# Nanobody variants against a bacterial CoA-binding domain-containing protein

Target sequence: MTKQKKRESRMKHWQNPNDAELSELLRSAKTIAVVGCSPKPERTSHQITAFLLGRGYHVIPVHPKADMILGQKAYPSLTDIPESVDIVNVFLRPELTPPIAKTSVAIGAGALWLQQGIINEEAWHIATVGGQTCIMDLCIAVMQRTLLH

Starting nanobody, numbered sequentially along the chain: QVQLVESGGGLVQAGGSLRLSCAASGRTRYNFYMGWYRQAPGKQRELVAAINFLGITRYGDFVKGRFTISRGNAKNTVYLQMNSLSVEDTAVYYCAADESMDTSFDAFLRGRAGYWGQGTQVTVSS

A model of the two together, with the target as the first chain:
Amino acid sequence: MTKQKKRESRMKHWQNPNDAELSELLRSAKTIAVVGCSPKPERTSHQITAFLLGRGYHVIPVHPKADMILGQKAYPSLTDIPESVDIVNVFLRPELTPPIAKTSVAIGAGALWLQQGIINEEAWHIATVGGQTCIMDLCIAVMQRTLLH
Amino acid sequence: QVQLVESGGGLVQAGGSLRLSCAASGRTRYNFYMGWYRQAPGKQRELVAAINFLGITRYGDFVKGRFTISRGNAKNTVYLQMNSLSVEDTAVYYCAADESMDTSFDAFLRGRAGYWGQGTQVTVSS
Repeated sequence: MTKQKKRESRMKHWQNPNDAELSELLRSAKTIAVVGCSPKPERTSHQITAFLLGRGYHVIPVHPKADMILGQKAYPSLTDIPESVDIVNVFLRPELTPPIAKTSVAIGAGALWLQQGIINEEAWHIATVGGQTCIMDLCIAVMQRTLLH
Repeated sequence: QVQLVESGGGLVQAGGSLRLSCAASGRTRYNFYMGWYRQAPGKQRELVAAINFLGITRYGDFVKGRFTISRGNAKNTVYLQMNSLSVEDTAVYYCAADESMDTSFDAFLRGRAGYWGQGTQVTVSS
């Protein structure tokens, strides 16, 4: 990269899609994988999974141990999912997200969405280089509710 | 740094109404929980009303339907409509908010919040 390109890349290192782009993503998506979906009802990842199911999405929980969450078959990893995924929604600590970004690109998911509070520049870079839409630090349930009523 | 700013407090006669507002300033994420607490002199701070990111509300028992919490659309702004005020409602009212998805609604209802406002005085005269 030229010096100008490197400076521009650092200045615009991360930028989420605008509201129109987010609205279209959420309207067109059918299948959402929730990585780090908790089986505990009091956890936000569980409540957001329940919300997305109630909005009509096909939601696939990803959890290392649970077999079933909210009546949905859960898988230990993204690579175990036997169907295509439109959005990979991640509820993991930021340092754990770069491997998830690599796998999300590898399985051909439409987008990578790191939940509110989760930011990782390496994960964003991996998704972007792989041609995948990447969202960070936004709550998917809040965006779905506010943009799509 | 997030700062919560309350407004709408003041002096009102018993039976009257007030509307409190609270806005978050600075660079802030969506607050999963927002609410109001109050503290009268010599008393412990107590929950008045709270609302979560799904729009679910909770009220302190003393509210008895007189107060309504609401939230600005897609904003970090929260309101408290206070009707049928009595002298016992005289207190400093504090806005509270939390951005963390690790905080439960139950923990917020018990007074655990990431941010607190400076408070606004509500005084109800007989």

All structures and binding outcomes here were predicted by a model, and none was measured in an experiment.

## CDR1, CDR2 and the target's helices

The first variant combined Arg29Leu in CDR1 with Phe53Ser in CDR2. Arg29 had touched target Gln116 and formed a salt bridge with Asp137, while Phe53 had rested on the target's helical residues Thr44, Ile48 and Val142. Predicted binding was greatly reduced, and the starting nanobody remained the working design. The model could not place the variant reliably. Losing the charge pair, the aromatic ring or both may have been responsible.

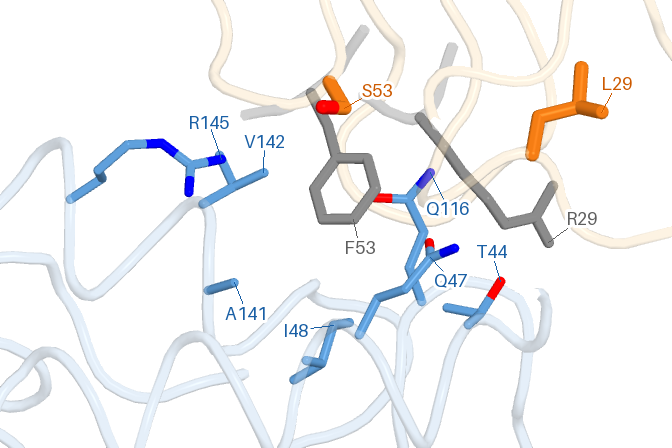
Phe53Ser and Arg29Leu, with old side chains in gray, new ones in orange and target residues, including Thr44, Ile48, Gln116 and Val142, in blue. Throughout, dashed lines are the polar contacts of just the one model drawn; some don't hold up in repeat predictions, and the text doesn't count them.

Phe32Leu was paired with Gly55Leu. Phe32 had lain against target Thr44, Gln116 and Cys139, whereas Gly55 had no steady partner. The modelled interface improved, and both mutations entered the working design. Leu32 kept Gln116 and Cys139, and Leu55 reached target Arg145. Binder Phe53 also gained target Ala141, and binder Met101 gained Gln116 and Cys139. Leu55 may have covered the arginine's aliphatic stem, or the smaller Leu32 may have let its neighbours settle closer.

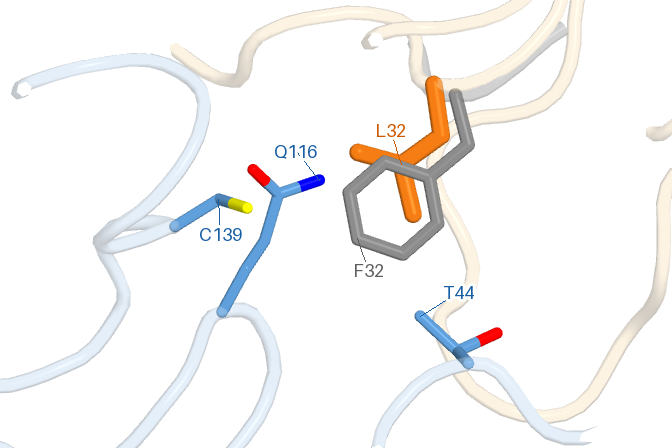
Phe32Leu beside target Thr44, Gln116 and Cys139.

Phe53Gln came with Ser104Asn in CDR3. Phe53 had by now been touching target Thr44, Ile48, Cys139, Ala141 and Val142, while Ser104 had only grazed Glu42. By the model, this variant was less likely to bind. Gln53 retained just Val142 and a backbone hydrogen bond with target Arg145, and Asn104 had no stable contact. The nanobody shifted, its Arg29 pairing with target Asp19 instead of Asp137. A polar amide was probably a poor substitute for a ring on this largely nonpolar patch.

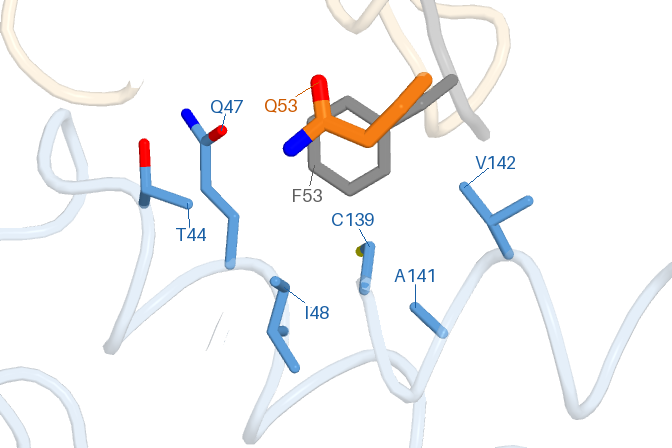
Phe53Gln among target Thr44, Ile48, Cys139, Ala141 and Val142.

## Around target Gln116 and Phe51

Arg29Leu and Met101Tyr were made together. Arg29 had supplied the salt bridge to target Asp137, and Met101 in CDR3 had nestled among target Thr44, Ile48, Gln115, Gln116 and Cys139. The pair was predicted to be severely damaging. No dependable binding arrangement emerged. A rigid tyrosine might not fit where methionine could bend, but the missing arginine could also account for the result.

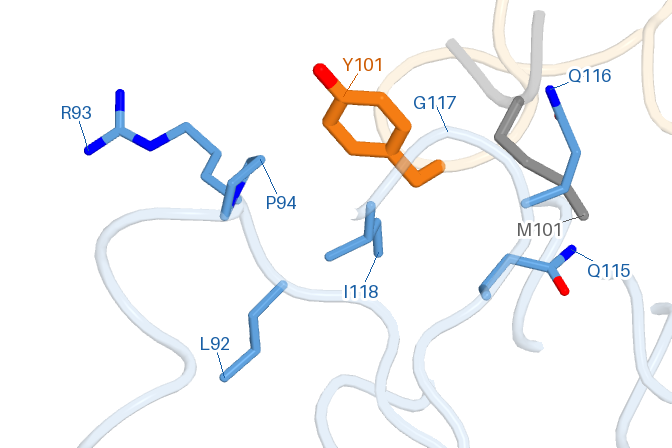
Met101Tyr with target residues including Arg93, Gln115, Gln116 and Ile118.

Tyr30Ile changed a single CDR1 residue. The tyrosine had leaned on target Val142, hydrogen-bonded to Arg145 and made a backbone hydrogen bond with Gln116. The modelled interface deteriorated sharply. Ile30 preserved the Val142 contact and the backbone bond but lost the link to Arg145, and binder Leu32 came away from Gln116. Hydrophobic bulk alone seemed insufficient here, and the reach and hydroxyl of tyrosine probably mattered.

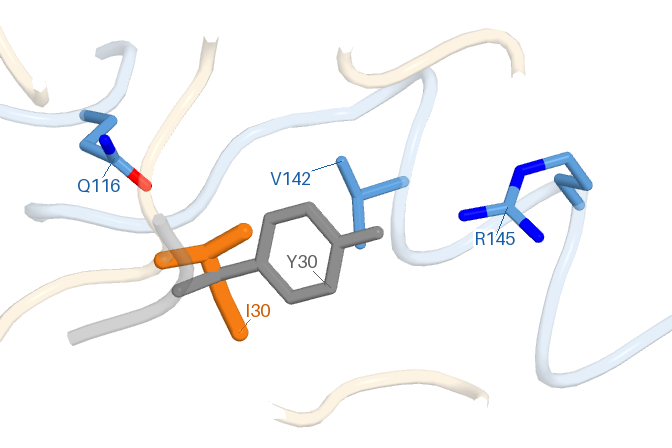
Tyr30Ile next to target Gln116, Val142 and Arg145.

Leu54His replaced the CDR2 leucine that had sat against target Phe51. The variant was far less likely to bind, by the model. Its position on the target was too uncertain for new contacts to be read. Because the mutation stood alone, it suggested that Phe51 was much better served by a nonpolar partner than by a polar imidazole, which is costly to remove from water.

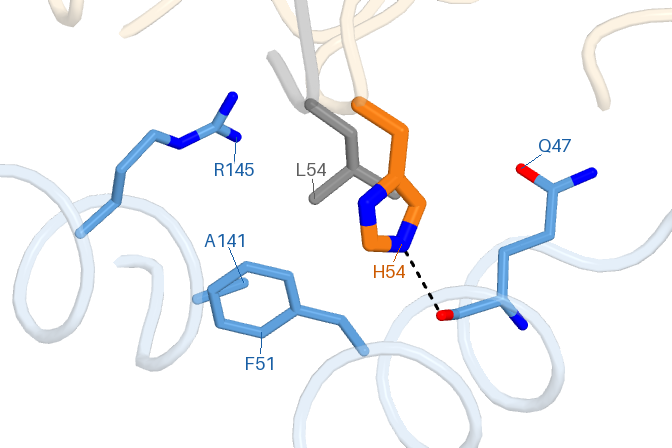
Leu54His near target Gln47, Phe51, Ala141 and Arg145.

## CDR3 and the target's loops

Ser104Thr added a methyl group to a residue that had only brushed target Glu42. Predicted binding was improved, and the mutation joined the working design. Thr104 now rested against Glu42. The branched side chain likely filled a little space at the edge of the interface while keeping a hydroxyl suited to the polar surroundings.

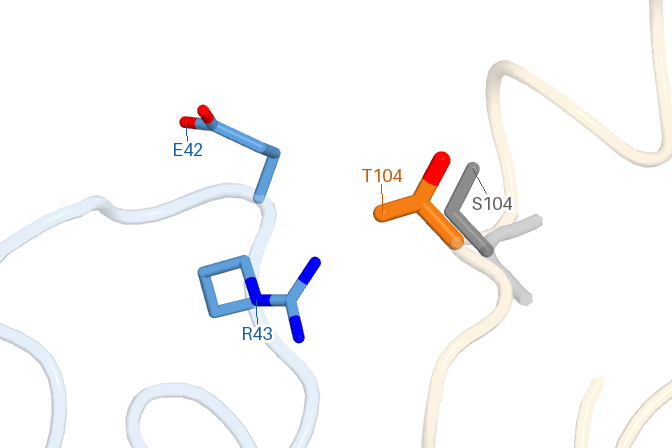
Ser104Thr beside target Glu42 and Arg43.

Glu99Asp shortened an acidic residue that had shared a backbone hydrogen bond with target Gln116. Predicted binding was essentially unchanged, and the working design kept Glu99. Asp99 made the same bond, plausibly because it depended little on side-chain length. A hydrogen bond from binder Tyr33 to target Thr44 disappeared without evident cost.

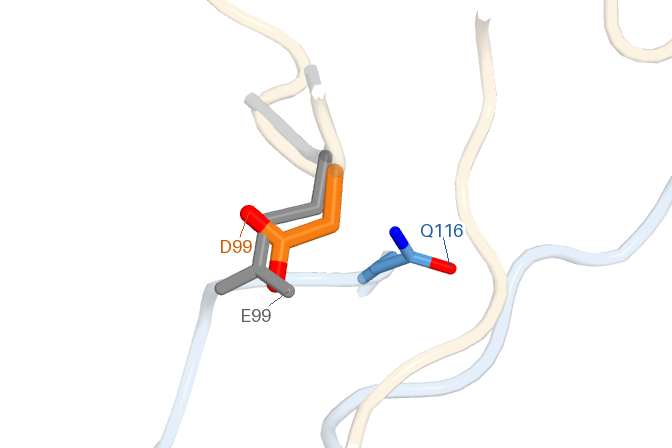
Glu99Asp with target Gln116.

## The surface from target Asp137 to Thr146

Tyr30Trp and Leu55Ile altered neighbours of target Arg145. Tyr30 had hydrogen-bonded to it, and Leu55 had lain alongside it. Predicted binding fell steeply. Trp30 touched target Val142, Met143 and Thr146 but lacked the bond to Arg145, while Ile55 stayed against the arginine. Binder Asn73 also lost a hydrogen bond to Arg145, and binder Ala74 and Tyr33 parted from target Thr146 and Thr44, respectively. As with isoleucine at position 30, nonpolar contact apparently did not replace the tyrosine's hydrogen bond, although Ile55 may have contributed.

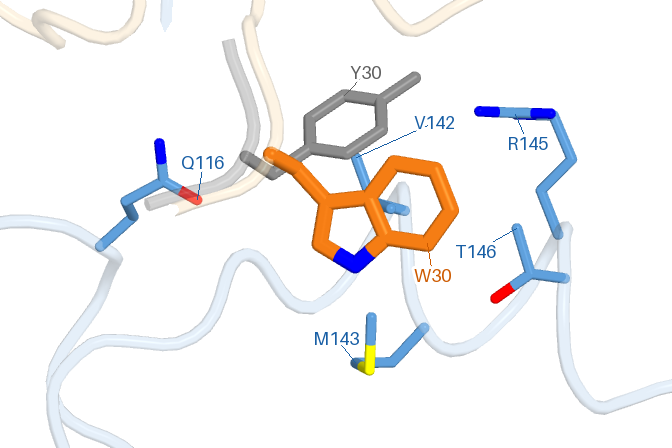
Tyr30Trp among target Gln116, Val142, Met143, Arg145 and Thr146.

Phe53Trp was combined with Leu55Ser. Phe53 had occupied the patch around target Ile48 and Val142, with Leu55 covering Arg145. The combination was predicted to be highly damaging. Trp53 kept target Ile48 and Ala141 but exchanged Thr44, Cys139 and Val142 for Gln47 and Phe51. Ser55 made no lasting contact, and the framework links from binder Asn73 and Ala74 were lost. The larger ring may have been too bulky for the original site, while serine left the arginine uncovered.

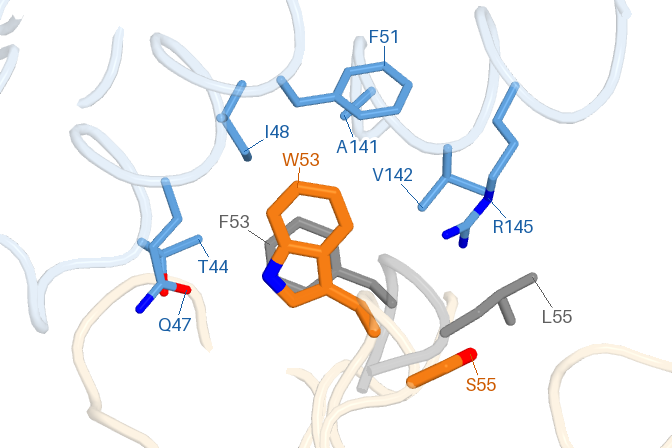
Phe53Trp and Leu55Ser with target residues including Gln47, Ile48, Phe51 and Arg145.

Another variant carried Arg29Tyr and Met101Tyr. Arg29 had paired with target Asp137, and Met101 had contacted target Thr44, Phe91, Gln115 and Gln116. By the model, binding became much less likely. The complex could not be predicted with confidence. Tyrosine could not supply the arginine's charge and might have crowded the methionine's site, but these effects could not be separated.

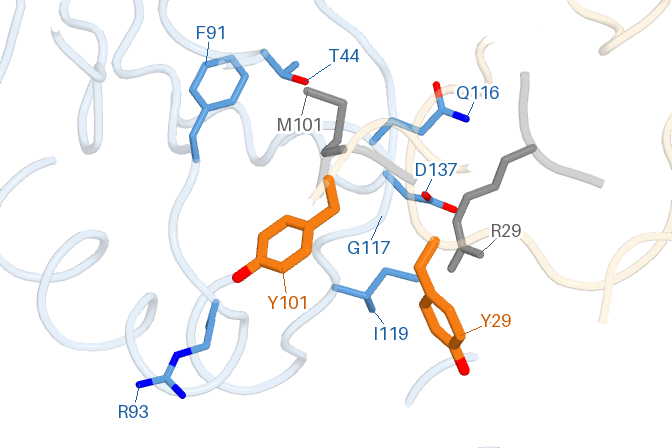
Met101Tyr and Arg29Tyr with target residues including Thr44, Phe91, Gln116 and Asp137.

## Around target Thr44 and the neighbouring loops

Phe53Leu was accompanied by Asp106Ser. Phe53 had spanned target Thr44, Ile48, Cys139, Ala141 and Val142, whereas Asp106 had scarcely reached Glu42. The modelled interface deteriorated greatly. Leu53 held only Ile48 and the backbone bond with target Arg145, and Ser106 had no regular partner. Leucine, although hydrophobic, was probably too small to bridge the helices. A cost from changing Asp106 could not be excluded.

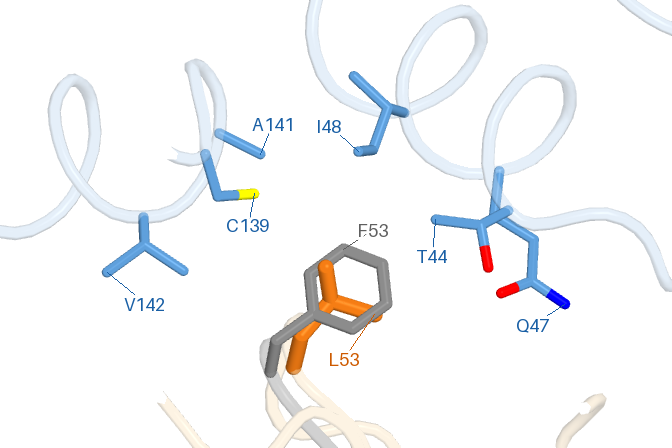
Phe53Leu among target Thr44, Ile48, Cys139, Ala141 and Val142.

Leu32Val and Met101Gln were introduced together. Leu32 had been only in marginal contact with target Gln116 at this stage. Met101 had touched target Thr44, Phe91, Gln115 and Gln116, with a backbone hydrogen bond to Thr44. Predicted binding was strongly reduced. Val32 remained marginal. Gln101 still touched Thr44 and hydrogen-bonded to Gln115, but lost Phe91, Gln116 and the backbone bond, and binder Asn73 released target Arg145. The new polar bond likely did not repay the loss of methionine's nonpolar fit.

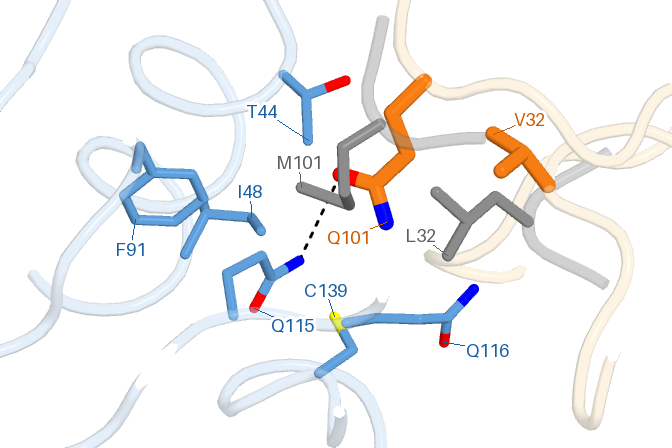
Met101Gln and Leu32Val near target Thr44, Phe91, Gln115, Gln116 and Cys139.

Phe53Tyr and Thr104Arg changed the ring that had lain between the target's helices and the threonine that had met target Glu42. The variant was less likely to bind, by the model. Tyr53 kept target Thr44, Ile48 and Val142 and added a hydrogen bond to Gln47, but left Cys139 and Ala141. Arg104 touched Glu42 without forming a salt bridge, and binder Tyr33 lost its bond to Thr44. Accommodating the hydroxyl may have displaced the ring, though the arginine could share responsibility.

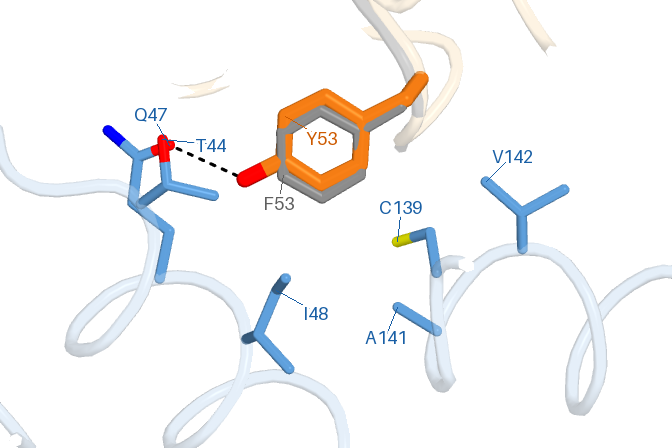
Phe53Tyr with target Thr44, Gln47, Ile48, Cys139, Ala141 and Val142.

Glu99Leu came with Thr104Ser. Glu99 had made its backbone bond with target Gln116, and Thr104 had leaned on Glu42. These mutations were predicted to be very damaging. Leu99 preserved the backbone bond, while Ser104 no longer held Glu42, consistent with the earlier advantage of threonine. The contacts did not reveal whether removing the charge at position 99 added to the loss.

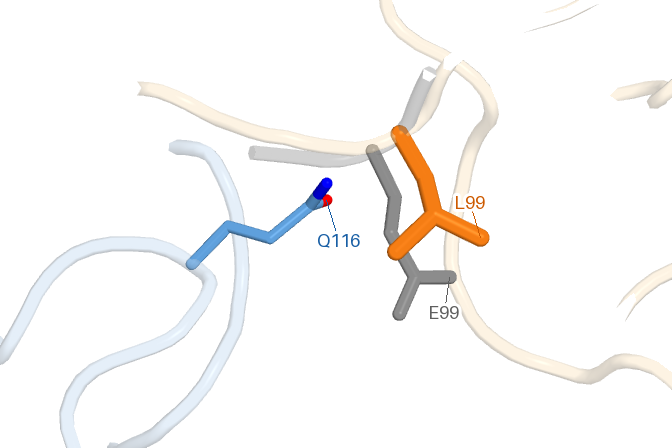
Glu99Leu beside target Gln116.

Leu55Thr was paired with Met101Leu. Leu55 had flanked target Arg145, and Met101 had sat among target Thr44, Phe91, Gln115 and Gln116. Predicted binding was reduced. Thr55 still met Arg145. Leu101 traded Phe91 for target Ile118 and lost the backbone bond with Thr44, while binder Arg29 slipped off Gln116. Branched leucine may have fitted less well than flexible methionine, and threonine offered the target's arginine less nonpolar surface.

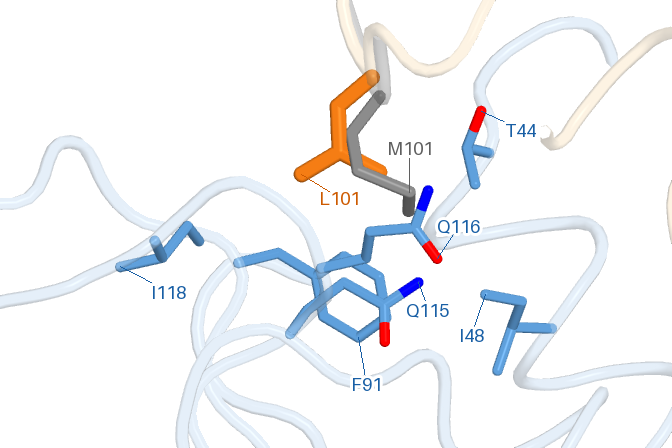
Met101Leu among target Thr44, Phe91, Gln115, Gln116 and Ile118.

Asn31Met in CDR1 was combined with Asp102Gln in CDR3. Asn31 had made no consistent contact, and Asp102 had just skimmed target Arg43. The pair was predicted to be advantageous and entered the working design. Neither new residue engaged the target steadily, and binder Tyr33 lost its hydrogen bond to target Thr44. The contacts did not explain the gain, and neither mutation could be credited alone.

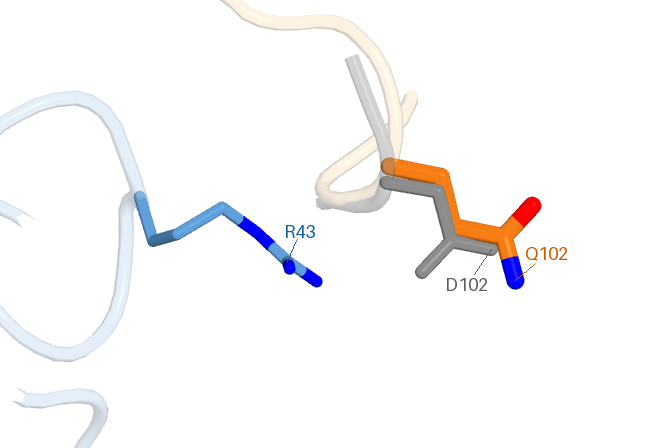
Asp102Gln near target Arg43.

## The whole interface

The best design of the series carried Asn31Met, Phe32Leu, Gly55Leu, Asp102Gln and Ser104Thr. By the model, it was far more likely to bind than the starting nanobody, and its interface was predicted with confidence.

Final sequence: QVQLVESGGGLVQAGGSLRLSCAASGRTRYMLYMGWYRQAPGKQRELVAAINFLLITRYGDFVKGRFTISRGNAKNTVYLQMNSLSVEDTAVYYCAADESMQTTFDAFLRGRAGYWGQGTQVTVSS

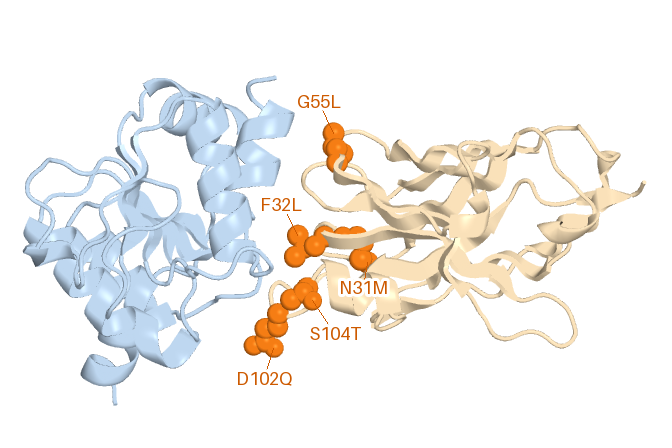
The final complex, with the target in pale blue, the binder in pale orange and side chains that differ from the start as orange spheres.

The predictions favored a closely fitted nonpolar centre on the binder. Phe53 bridged target Thr44, Ile48, Cys139 and Val142, Leu54 covered target Phe51, and flexible Met101 lay between target Thr44, Gln115 and Gln116. Target Arg145 was best met by hydrogen bonds from binder Tyr30 and Asn73, with Leu55 alongside. The favored designs also kept a positive Arg29 opposite target Asp137, although that residue was never changed alone, and benefited from a small, branched Thr104 against target Glu42. Binder position 99 accepted either acidic residue.

The predictions disfavored histidine at binder position 54 and replacements for Tyr30 that gave up its bond to target Arg145. Variants that removed Arg29, replaced Met101, or made position 53 smaller, larger or more polar also fared worse, always alongside a second mutation. Overall, the model favored preserving the shape of the nonpolar centre over trading it for extra bulk or a new hydrogen bond.